The starting design is a 92-residue minibinder with three helices, modelled against a GCN5-related N-acetyltransferase from Frankiaceae.

Target sequence: MVVDVGLVFHVRRITPGDAERLRDVRLAALADAPGSFWQTLAAESARPDADWRARASRNSAGDAHATFLLEQDDTTVGGSVPASDSTPTGDSASTGMVDVYRPSRAPEFRELAAMWVAPAARGTGAADALLDAAVNWARAVGAIGVRLWVVPTNTAAVRLYARHGFERAGDPELDADDGAGKSYMPMLLALDEKAAALPTFVTRALAPWTDEST

Starting binder sequence: MEIPLNLNKKQAKTLLRAVSKRLDGLEDLMEALHKYGGGSEEAAELMDEAIAEYQVLYRLERRLFRKISRMSSDEDDAKDDAFLYKFYDYAA

Computed backbone of the complex, before any changes:
Amino acid sequence: MVVDVGLVFHVRRITPGDAERLRDVRLAALADAPGSFWQTLAAESARPDADWRARASRNSAGDAHATFLLEQDDTTVGGSVPASDSTPTGDSASTGMVDVYRPSRAPEFRELAAMWVAPAARGTGAADALLDAAVNWARAVGAIGVRLWVVPTNTAAVRLYARHGFERAGDPELDADDGAGKSYMPMLLALDEKAAALPTFVTRALAPWTDEST
Amino acid sequence: MEIPLNLNKKQAKTLLRAVSKRLDGLEDLMEALHKYGGGSEEAAELMDEAIAEYQVLYRLERRLFRKISRMSSDEDDAKDDAFLYKFYDYAA
Repeated sequence: MVVDVGLVFHVRRITPGDAERLRDVRLAALADAPGSFWQTLAAESARPDADWRARASRNSAGDAHATFLLEQDDTTVGGSVPASDSTPTGDSASTGMVDVYRPSRAPEFRELAAMWVAPAARGTGAADALLDAAVNWARAVGAIGVRLWVVPTNTAAVRLYARHGFERAGDPELDADDGAGKSYMPMLLALDEKAAALPTFVTRALAPWTDEST
Repeated sequence: MEIPLNLNKKQAKTLLRAVSKRLDGLEDLMEALHKYGGGSEEAAELMDEAIAEYQVLYRLERRLFRKISRMSSDEDDAKDDAFLYKFYDYAA
């Protein structure tokens, strides 16, 4: 028997009907990799259904917020034969996600968050496909760059971002308050030469006010 | 060195709004100094002070949001969604 490990996956933008799918993938990410995220499983688990519906709806359209979902179709494993025809459902769980937002204090940028791929989909190019979708969306809405914060010890994520052209964009910021103690490293992908010329992550947000105008 | 401070969710959200409002004001001030300051020494000193305060408060704003985002939801969060969503970060 030949095991086919070539899972088919695709990436799509969230729709308003995806609230439960969003909750499920977000909670799976926090359960799998709690050290990689600001939010906790406990806090996100406690959110009411209305919050997930609002988030799915808000991130489904427009140029300020987007979520992209990773979906995998079942593929034949071991050559099994389907027992019957059935109407496909949209109920399959997503196996990865990424959020992308317009930061309020640097609206010329987009910022990535909640990047995650399930263990079974790692090493398949799925994370690269999610990141490409988010970056392509940021470019399409006119952002001059894409920003993110990453825990530096998450070496797999750092390598993913680096091979897509992200570079360290400032000193790590310690969140020393209240038990987390995580340090987060800013990274930047420049989409426009203006973003590439900025000296630091914070000063890039201030660039219109601090550049010499002769 | 850190100074520990225990805030409930209402206090933290109130403080975040106050810090956010001050940052908005500093952006307006810096724009005005850039546009109308005429390169004077007084305008340059005010700009330097504004930038210094902005950098401190910008980091505090993000820290406050991070802590609020880790707290349990309550019914007031639906009223605050648009405000809170402007602070969404990050990271895989």

Binder helices 1 and 2 surround target Arg105, which forms salt bridges with binder Asp24, Glu27 and Glu61. Helix 2 also lies against target Trp38 and pairs basic side chains with target Asp177. All structures and effects on binding come from computer modelling of the interface, not from measurement. Each substitution is made in the working design, the best binder so far.

Binder Arg66, in helix 2, rests against target Trp38. What does Arg66→Leu do?

Result: Predicted binding is unchanged, and Arg66 stays. Leucine still meets target Trp38, while the binder shifts and adds contacts with target Trp209 and His65. Either side chain's hydrocarbon portion seems adequate beside the ring.

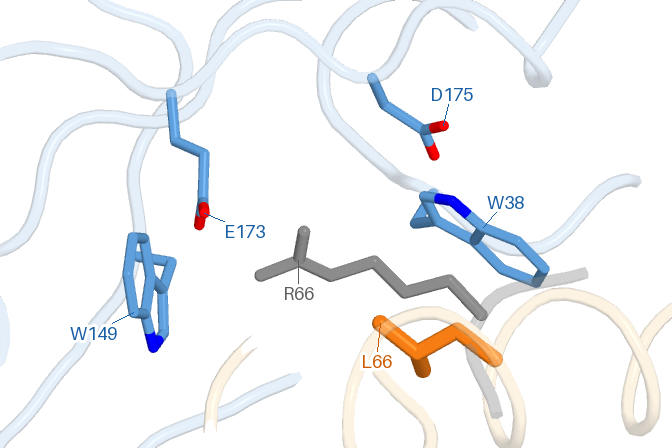
Arg66→Leu, with the old side chain gray, the new one orange, and target Trp38, Trp149, Glu173 and Asp175 blue. These views use one predicted model apiece and draw its polar contacts as dashes; the discussion ignores those that don't recur across predictions.

Binder Tyr90, in the C-terminal tail, only grazes target Trp38. How does Tyr90→Asp fare?

Result: Predicted affinity increases, and Asp90 enters the working design. It forms a salt bridge with target Arg26, fits against target Phe37 and Trp38, and hydrogen-bonds to the latter's backbone. Binder Tyr88 and Asp89 gain hydrogen bonds to target Tyr101. The compact carboxylate probably anchors the tail by matching both a positive charge and a backbone donor.

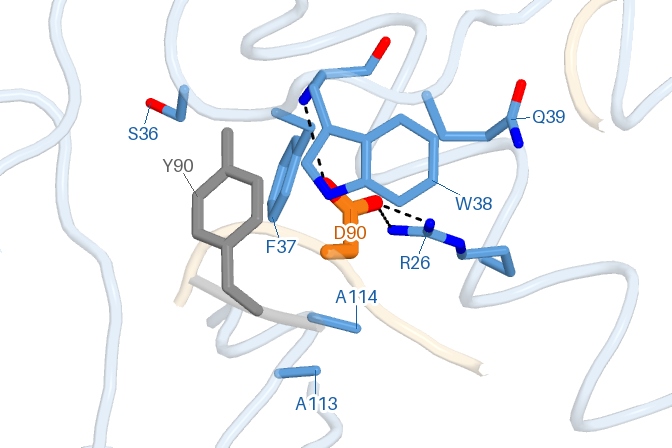
Tyr90→Asp among target Arg26, Phe37, Trp38 and Gln39.

In helix 3, binder Tyr85 lies against target Arg58. What follows from Tyr85→Phe?

Result: The predicted effect is neutral, so tyrosine remains. Phenylalanine keeps that contact, adds a backbone hydrogen bond to the same arginine and reaches target Ala54. The hydroxyl appears dispensable in this design.

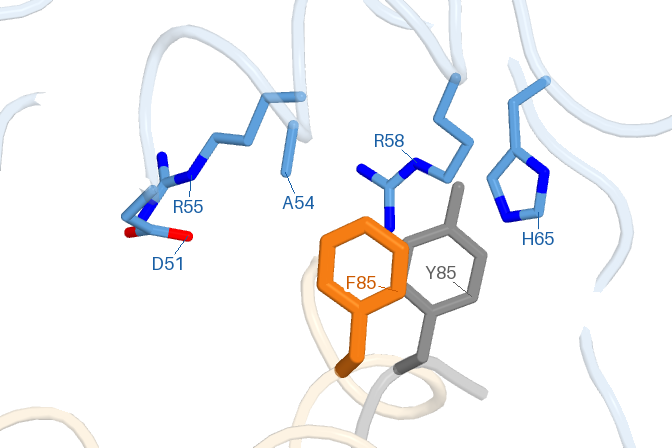
Tyr85→Phe beside target Ala54, Arg58 and His65.

Binder Glu61, in helix 2, makes a salt bridge with target Arg105. What is expected of Glu61→Arg?

Result: Predicted binding is greatly reduced, and Glu61 is kept. The model finds no reliable placement for this design. A likely cause is that attraction to target Arg105 becomes repulsion.

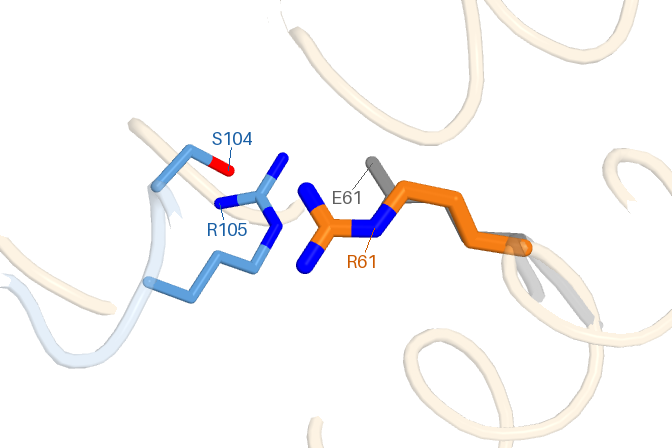
Glu61→Arg, overlaid on the earlier design's pose, with target Ser104 and Arg105.

Binder Glu31, in helix 1, just brushes target Phe201. Does Glu31→Ile change anything?

Result: Predicted affinity is about the same, and the substitution is set aside. Isoleucine also scarcely reaches the ring, so the position may be too distant for hydrophobicity to help.

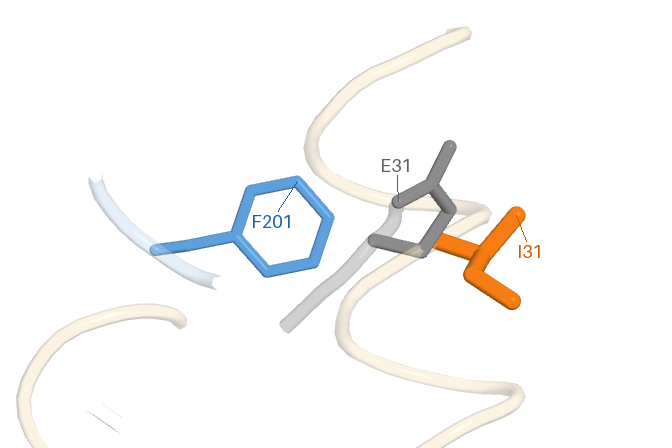
Glu31→Ile near target Phe201.

In the tail, binder Asp90 engages target Arg26, Phe37 and Trp38. What happens with Asp90→Leu?

Result: Predicted affinity decreases, so Asp90 stays. Leucine only skims target Trp38 and Tyr101, the binder shifts, and the neighbouring hydrogen bonds to target Tyr101 disappear. Like tyrosine, leucine lacks the carboxylate that seems to hold the tail in place.

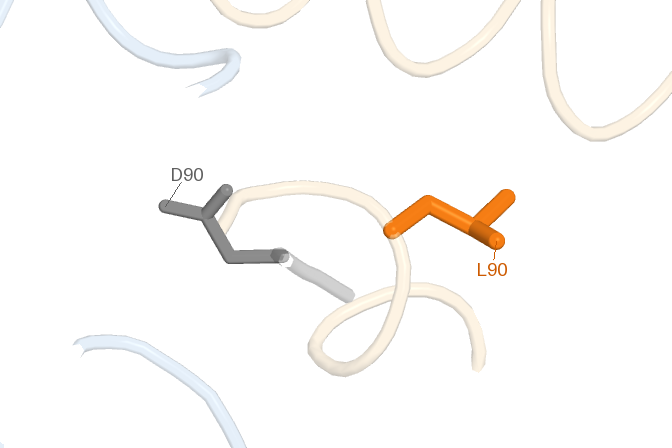
Asp90→Leu, with the old binder overlaid on the new pose.

Binder Ala91, next along the tail, touches target Trp38 and Tyr184 and shares a backbone hydrogen bond with target Ala114. How does Ala91→Ile compare?

Result: No real change in affinity is predicted, and alanine is retained. Isoleucine preserves those contacts and adds target Ser36, Phe37 and Trp149, but binder Tyr88 loses its hydrogen bond to target Tyr101. Gains and losses may cancel.

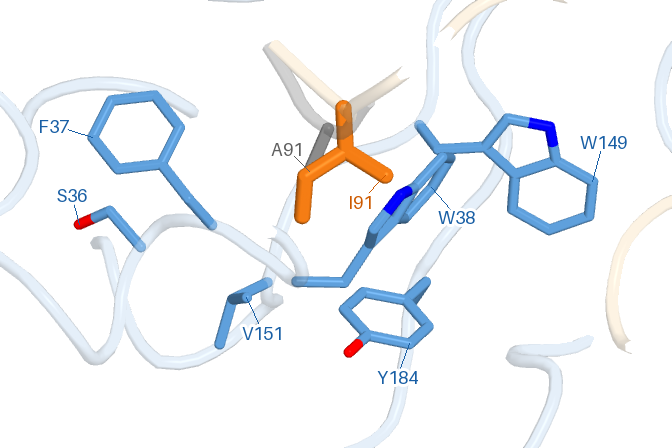
Ala91→Ile among target Ser36, Phe37, Trp38, Trp149 and Tyr184.

Binder Asp24, in helix 1, pairs its charge with target Arg105. What does Asp24→Ala do?

Result: The predicted effect is negative, and Asp24 remains. Alanine hardly contacts the arginine, and binder Ser20 loses a hydrogen bond to it. The salt bridge from binder Lys67 to target Asp177 also goes. The remaining acids around target Arg105 apparently cannot compensate.

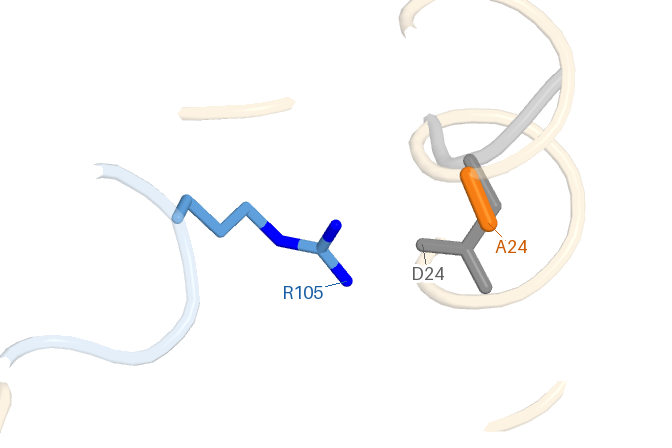
Asp24→Ala beside target Arg105.

Binder Asp89, in the tail, touches target Trp38, hydrogen-bonds to target Tyr101 and sits near target Glu111. What is the effect of Asp89→Ser?

Result: The substitution is expected to enhance affinity and is carried forward. Serine keeps the packing and the hydrogen bond, and adds a backbone hydrogen bond to target Trp38. Binder Tyr85 now engages target His65, although binder Ala92 loses some packing. Serine plausibly retains the useful polarity without being repelled by target Glu111.

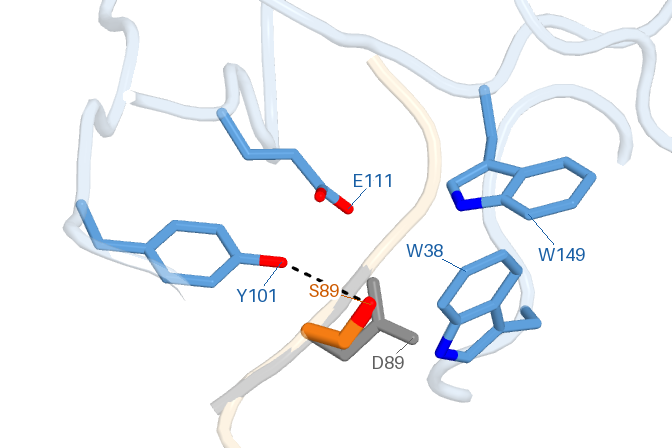
Asp89→Ser with target Trp38, Tyr101, Glu111 and Trp149.

Binder Ala91 still contacts target Trp38, Tyr184 and the backbone of target Ala114. What about Ala91→Tyr?

Result: Predicted affinity is lower, so alanine stays. Tyrosine keeps only target Trp38, and binder Tyr88 comes away from target Ala113. Since isoleucine is tolerated, the site probably has some spare room, but too little for an aromatic ring.

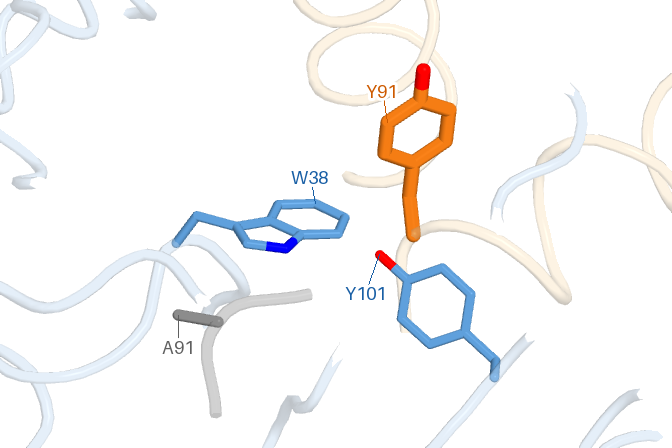
Ala91→Tyr with target Trp38 and Tyr101, the old binder overlaid on the new pose.

The binder's C-terminal Ala92 nestles against target Leu112, its backbone hydrogen-bonded to target Trp149 and Tyr161. How does Ala92→Ile fare?

Result: Predicted affinity decreases sharply, and Ala92 is kept. Isoleucine contacts target Ala113 instead, both hydrogen bonds vanish, and binder Tyr85 loses target His65. The branched side chain likely prevents the chain end from seating.

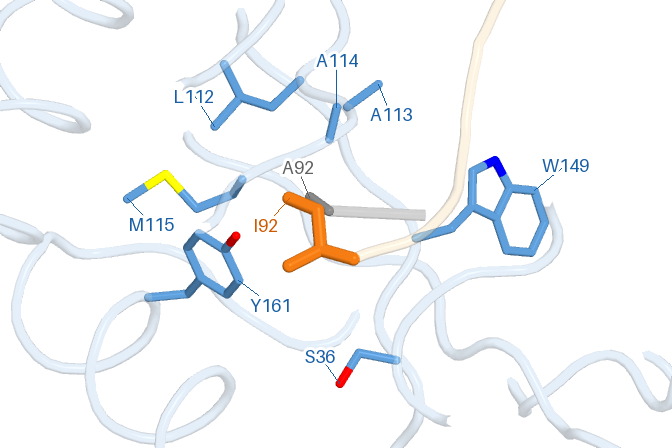
Ala92→Ile among target Leu112, Ala113, Trp149 and Tyr161.

Binder Ile3, near the N-terminus, has no consistent target contact, while binder Ser73, in the loop after helix 2, grazes target Ala46. What comes of Ile3→Lys + Ser73→Tyr?

Result: Predicted binding is improved, and both substitutions join the working design. The tyrosine lies against target Arg47 and Pro48, while the lysine only brushes target Ala176. Binder Leu5 gains a backbone hydrogen bond to target Asp177, and binder Ser69 loses its backbone bonds to target Gln39 and Arg47. Ring packing, a better-seated N-terminus or both could be responsible, as neither substitution is tested alone.

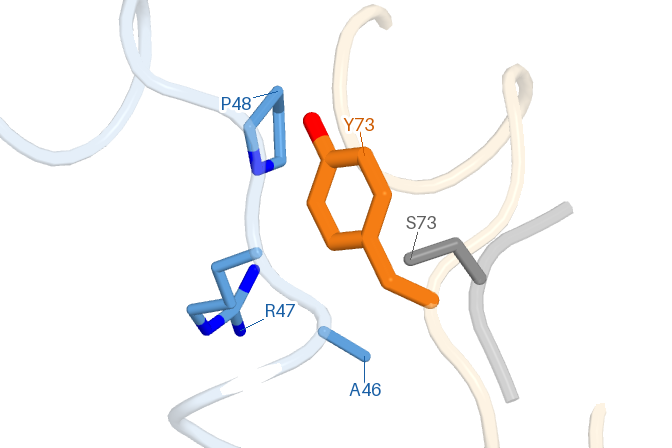
Ser73→Tyr beside target Ala46, Arg47 and Pro48.

Binder His34, in helix 1, leans on target Phe201. What does His34→Trp do?

Result: Predicted affinity holds level, and histidine remains. Tryptophan also reaches target Pro199, but the extra surface seems to contribute little.

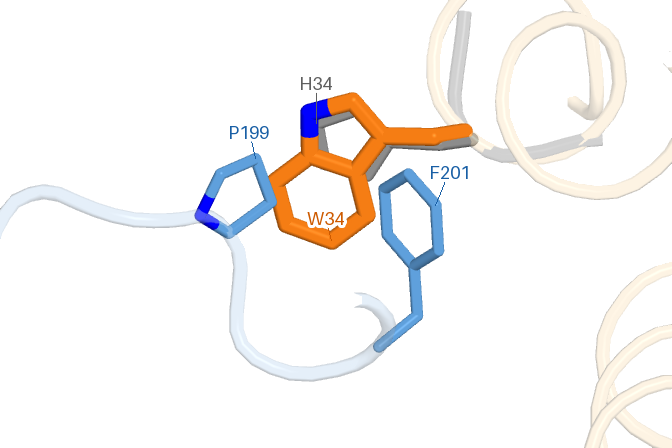
His34→Trp with target Pro199 and Phe201.

Binder Leu5, in the N-terminal loop, touches target Asp177 and hydrogen-bonds to it through the backbone. How does Leu5→Phe compare?

Result: Predicted binding is unchanged, so leucine stays. Both contacts persist, as is reasonable for a hydrogen bond that does not involve the substituted side chain.

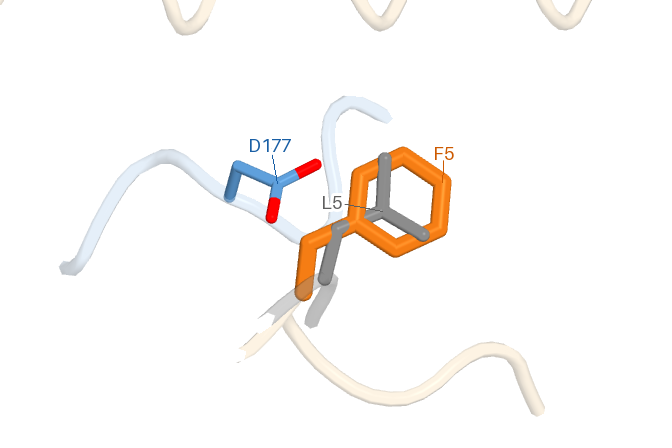
Leu5→Phe beside target Asp177.

Binder Leu23, in helix 1, flanks target Arg105, and binder loop residue Tyr73 covers target Arg47 and Pro48. What follows from Leu23→Arg + Tyr73→Phe?

Result: The pair is expected to reduce affinity greatly and is dropped. No dependable bound arrangement emerges. A new positive charge beside target Arg105 is a plausible cause, but its effect cannot be separated from the loss of the tyrosine hydroxyl.

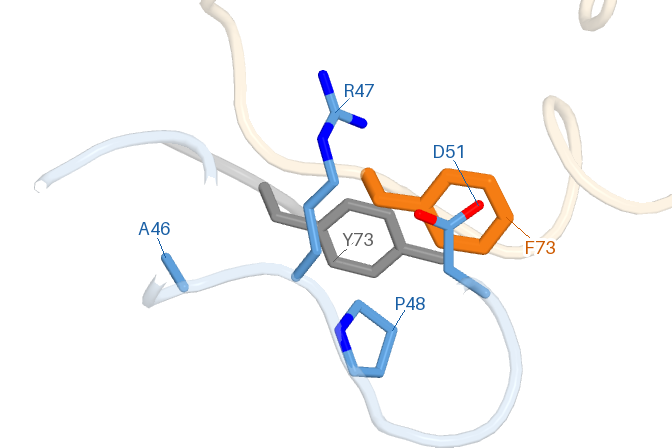
Tyr73→Phe with target Ala46, Arg47, Pro48 and Asp51.

Binder Asp81, in helix 3, sits close to another acid, target Asp51. What is expected of Asp81→Leu?

Result: The predicted effect is neutral, and Asp81 remains. Leucine removes the like-charge pairing but only skims target Asp51 and Ala54. Other contacts rearrange, and losses such as the salt bridge from binder Arg66 to target Asp175 may offset any benefit.

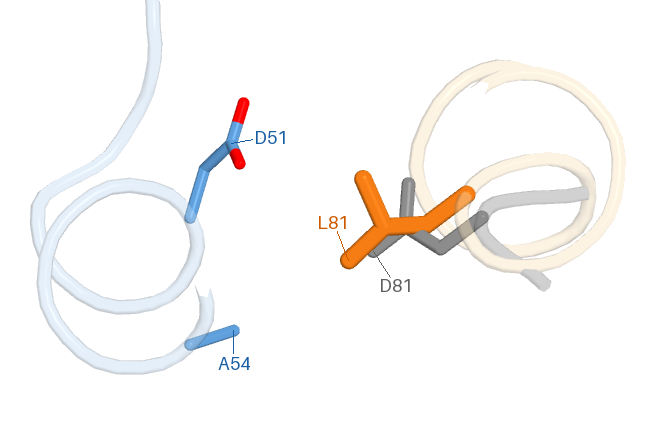
Asp81→Leu near target Asp51 and Ala54.

The best design overall carries Ile3→Lys + Ser73→Tyr + Asp89→Ser + Tyr90→Asp, and its predicted affinity is far higher than that of the starting design.

Final binder sequence: MEKPLNLNKKQAKTLLRAVSKRLDGLEDLMEALHKYGGGSEEAAELMDEAIAEYQVLYRLERRLFRKISRMSYDEDDAKDDAFLYKFYSDAA

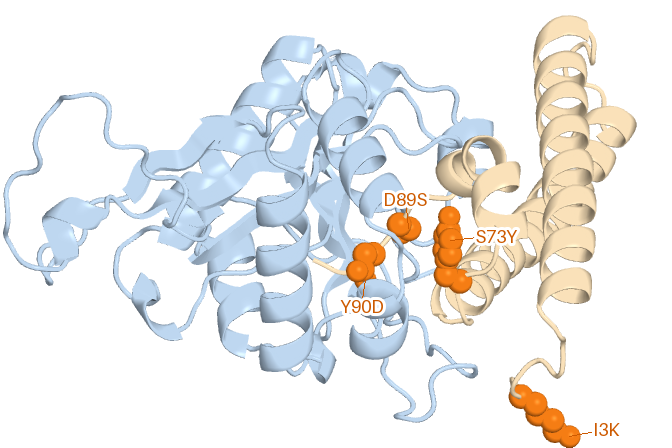
The final complex, with the target pale blue, the binder pale orange and the side chains that differ from the start as orange spheres.

The predictions favor a binder with two main anchors. One is an acidic cradle for target Arg105, formed by binder Asp24, Glu27 and Glu61 with Leu23 alongside. Removing an acid there, or reversing its charge, is best avoided. The other is the binder's tail, where the preferred residues are a neutral hydrogen-bonding serine at position 89, near target Glu111, and aspartate at 90, facing target Arg26 and the backbone of target Trp38. Alanines at binder positions 91 and 92 appear to let the backbone pair with target Ala114 and Trp149. Position 91 accepts isoleucine but not tyrosine, whereas even isoleucine is strongly disfavored at 92.

Beyond these anchors, binder Lys3 and Tyr73 are favored as a pair. More hydrophobic or larger side chains at binder positions 5, 31, 34, 66, 81 and 85 bring no predicted gain. In the models, this target chiefly rewards matched charges and a tail compact enough to keep its backbone hydrogen bonds.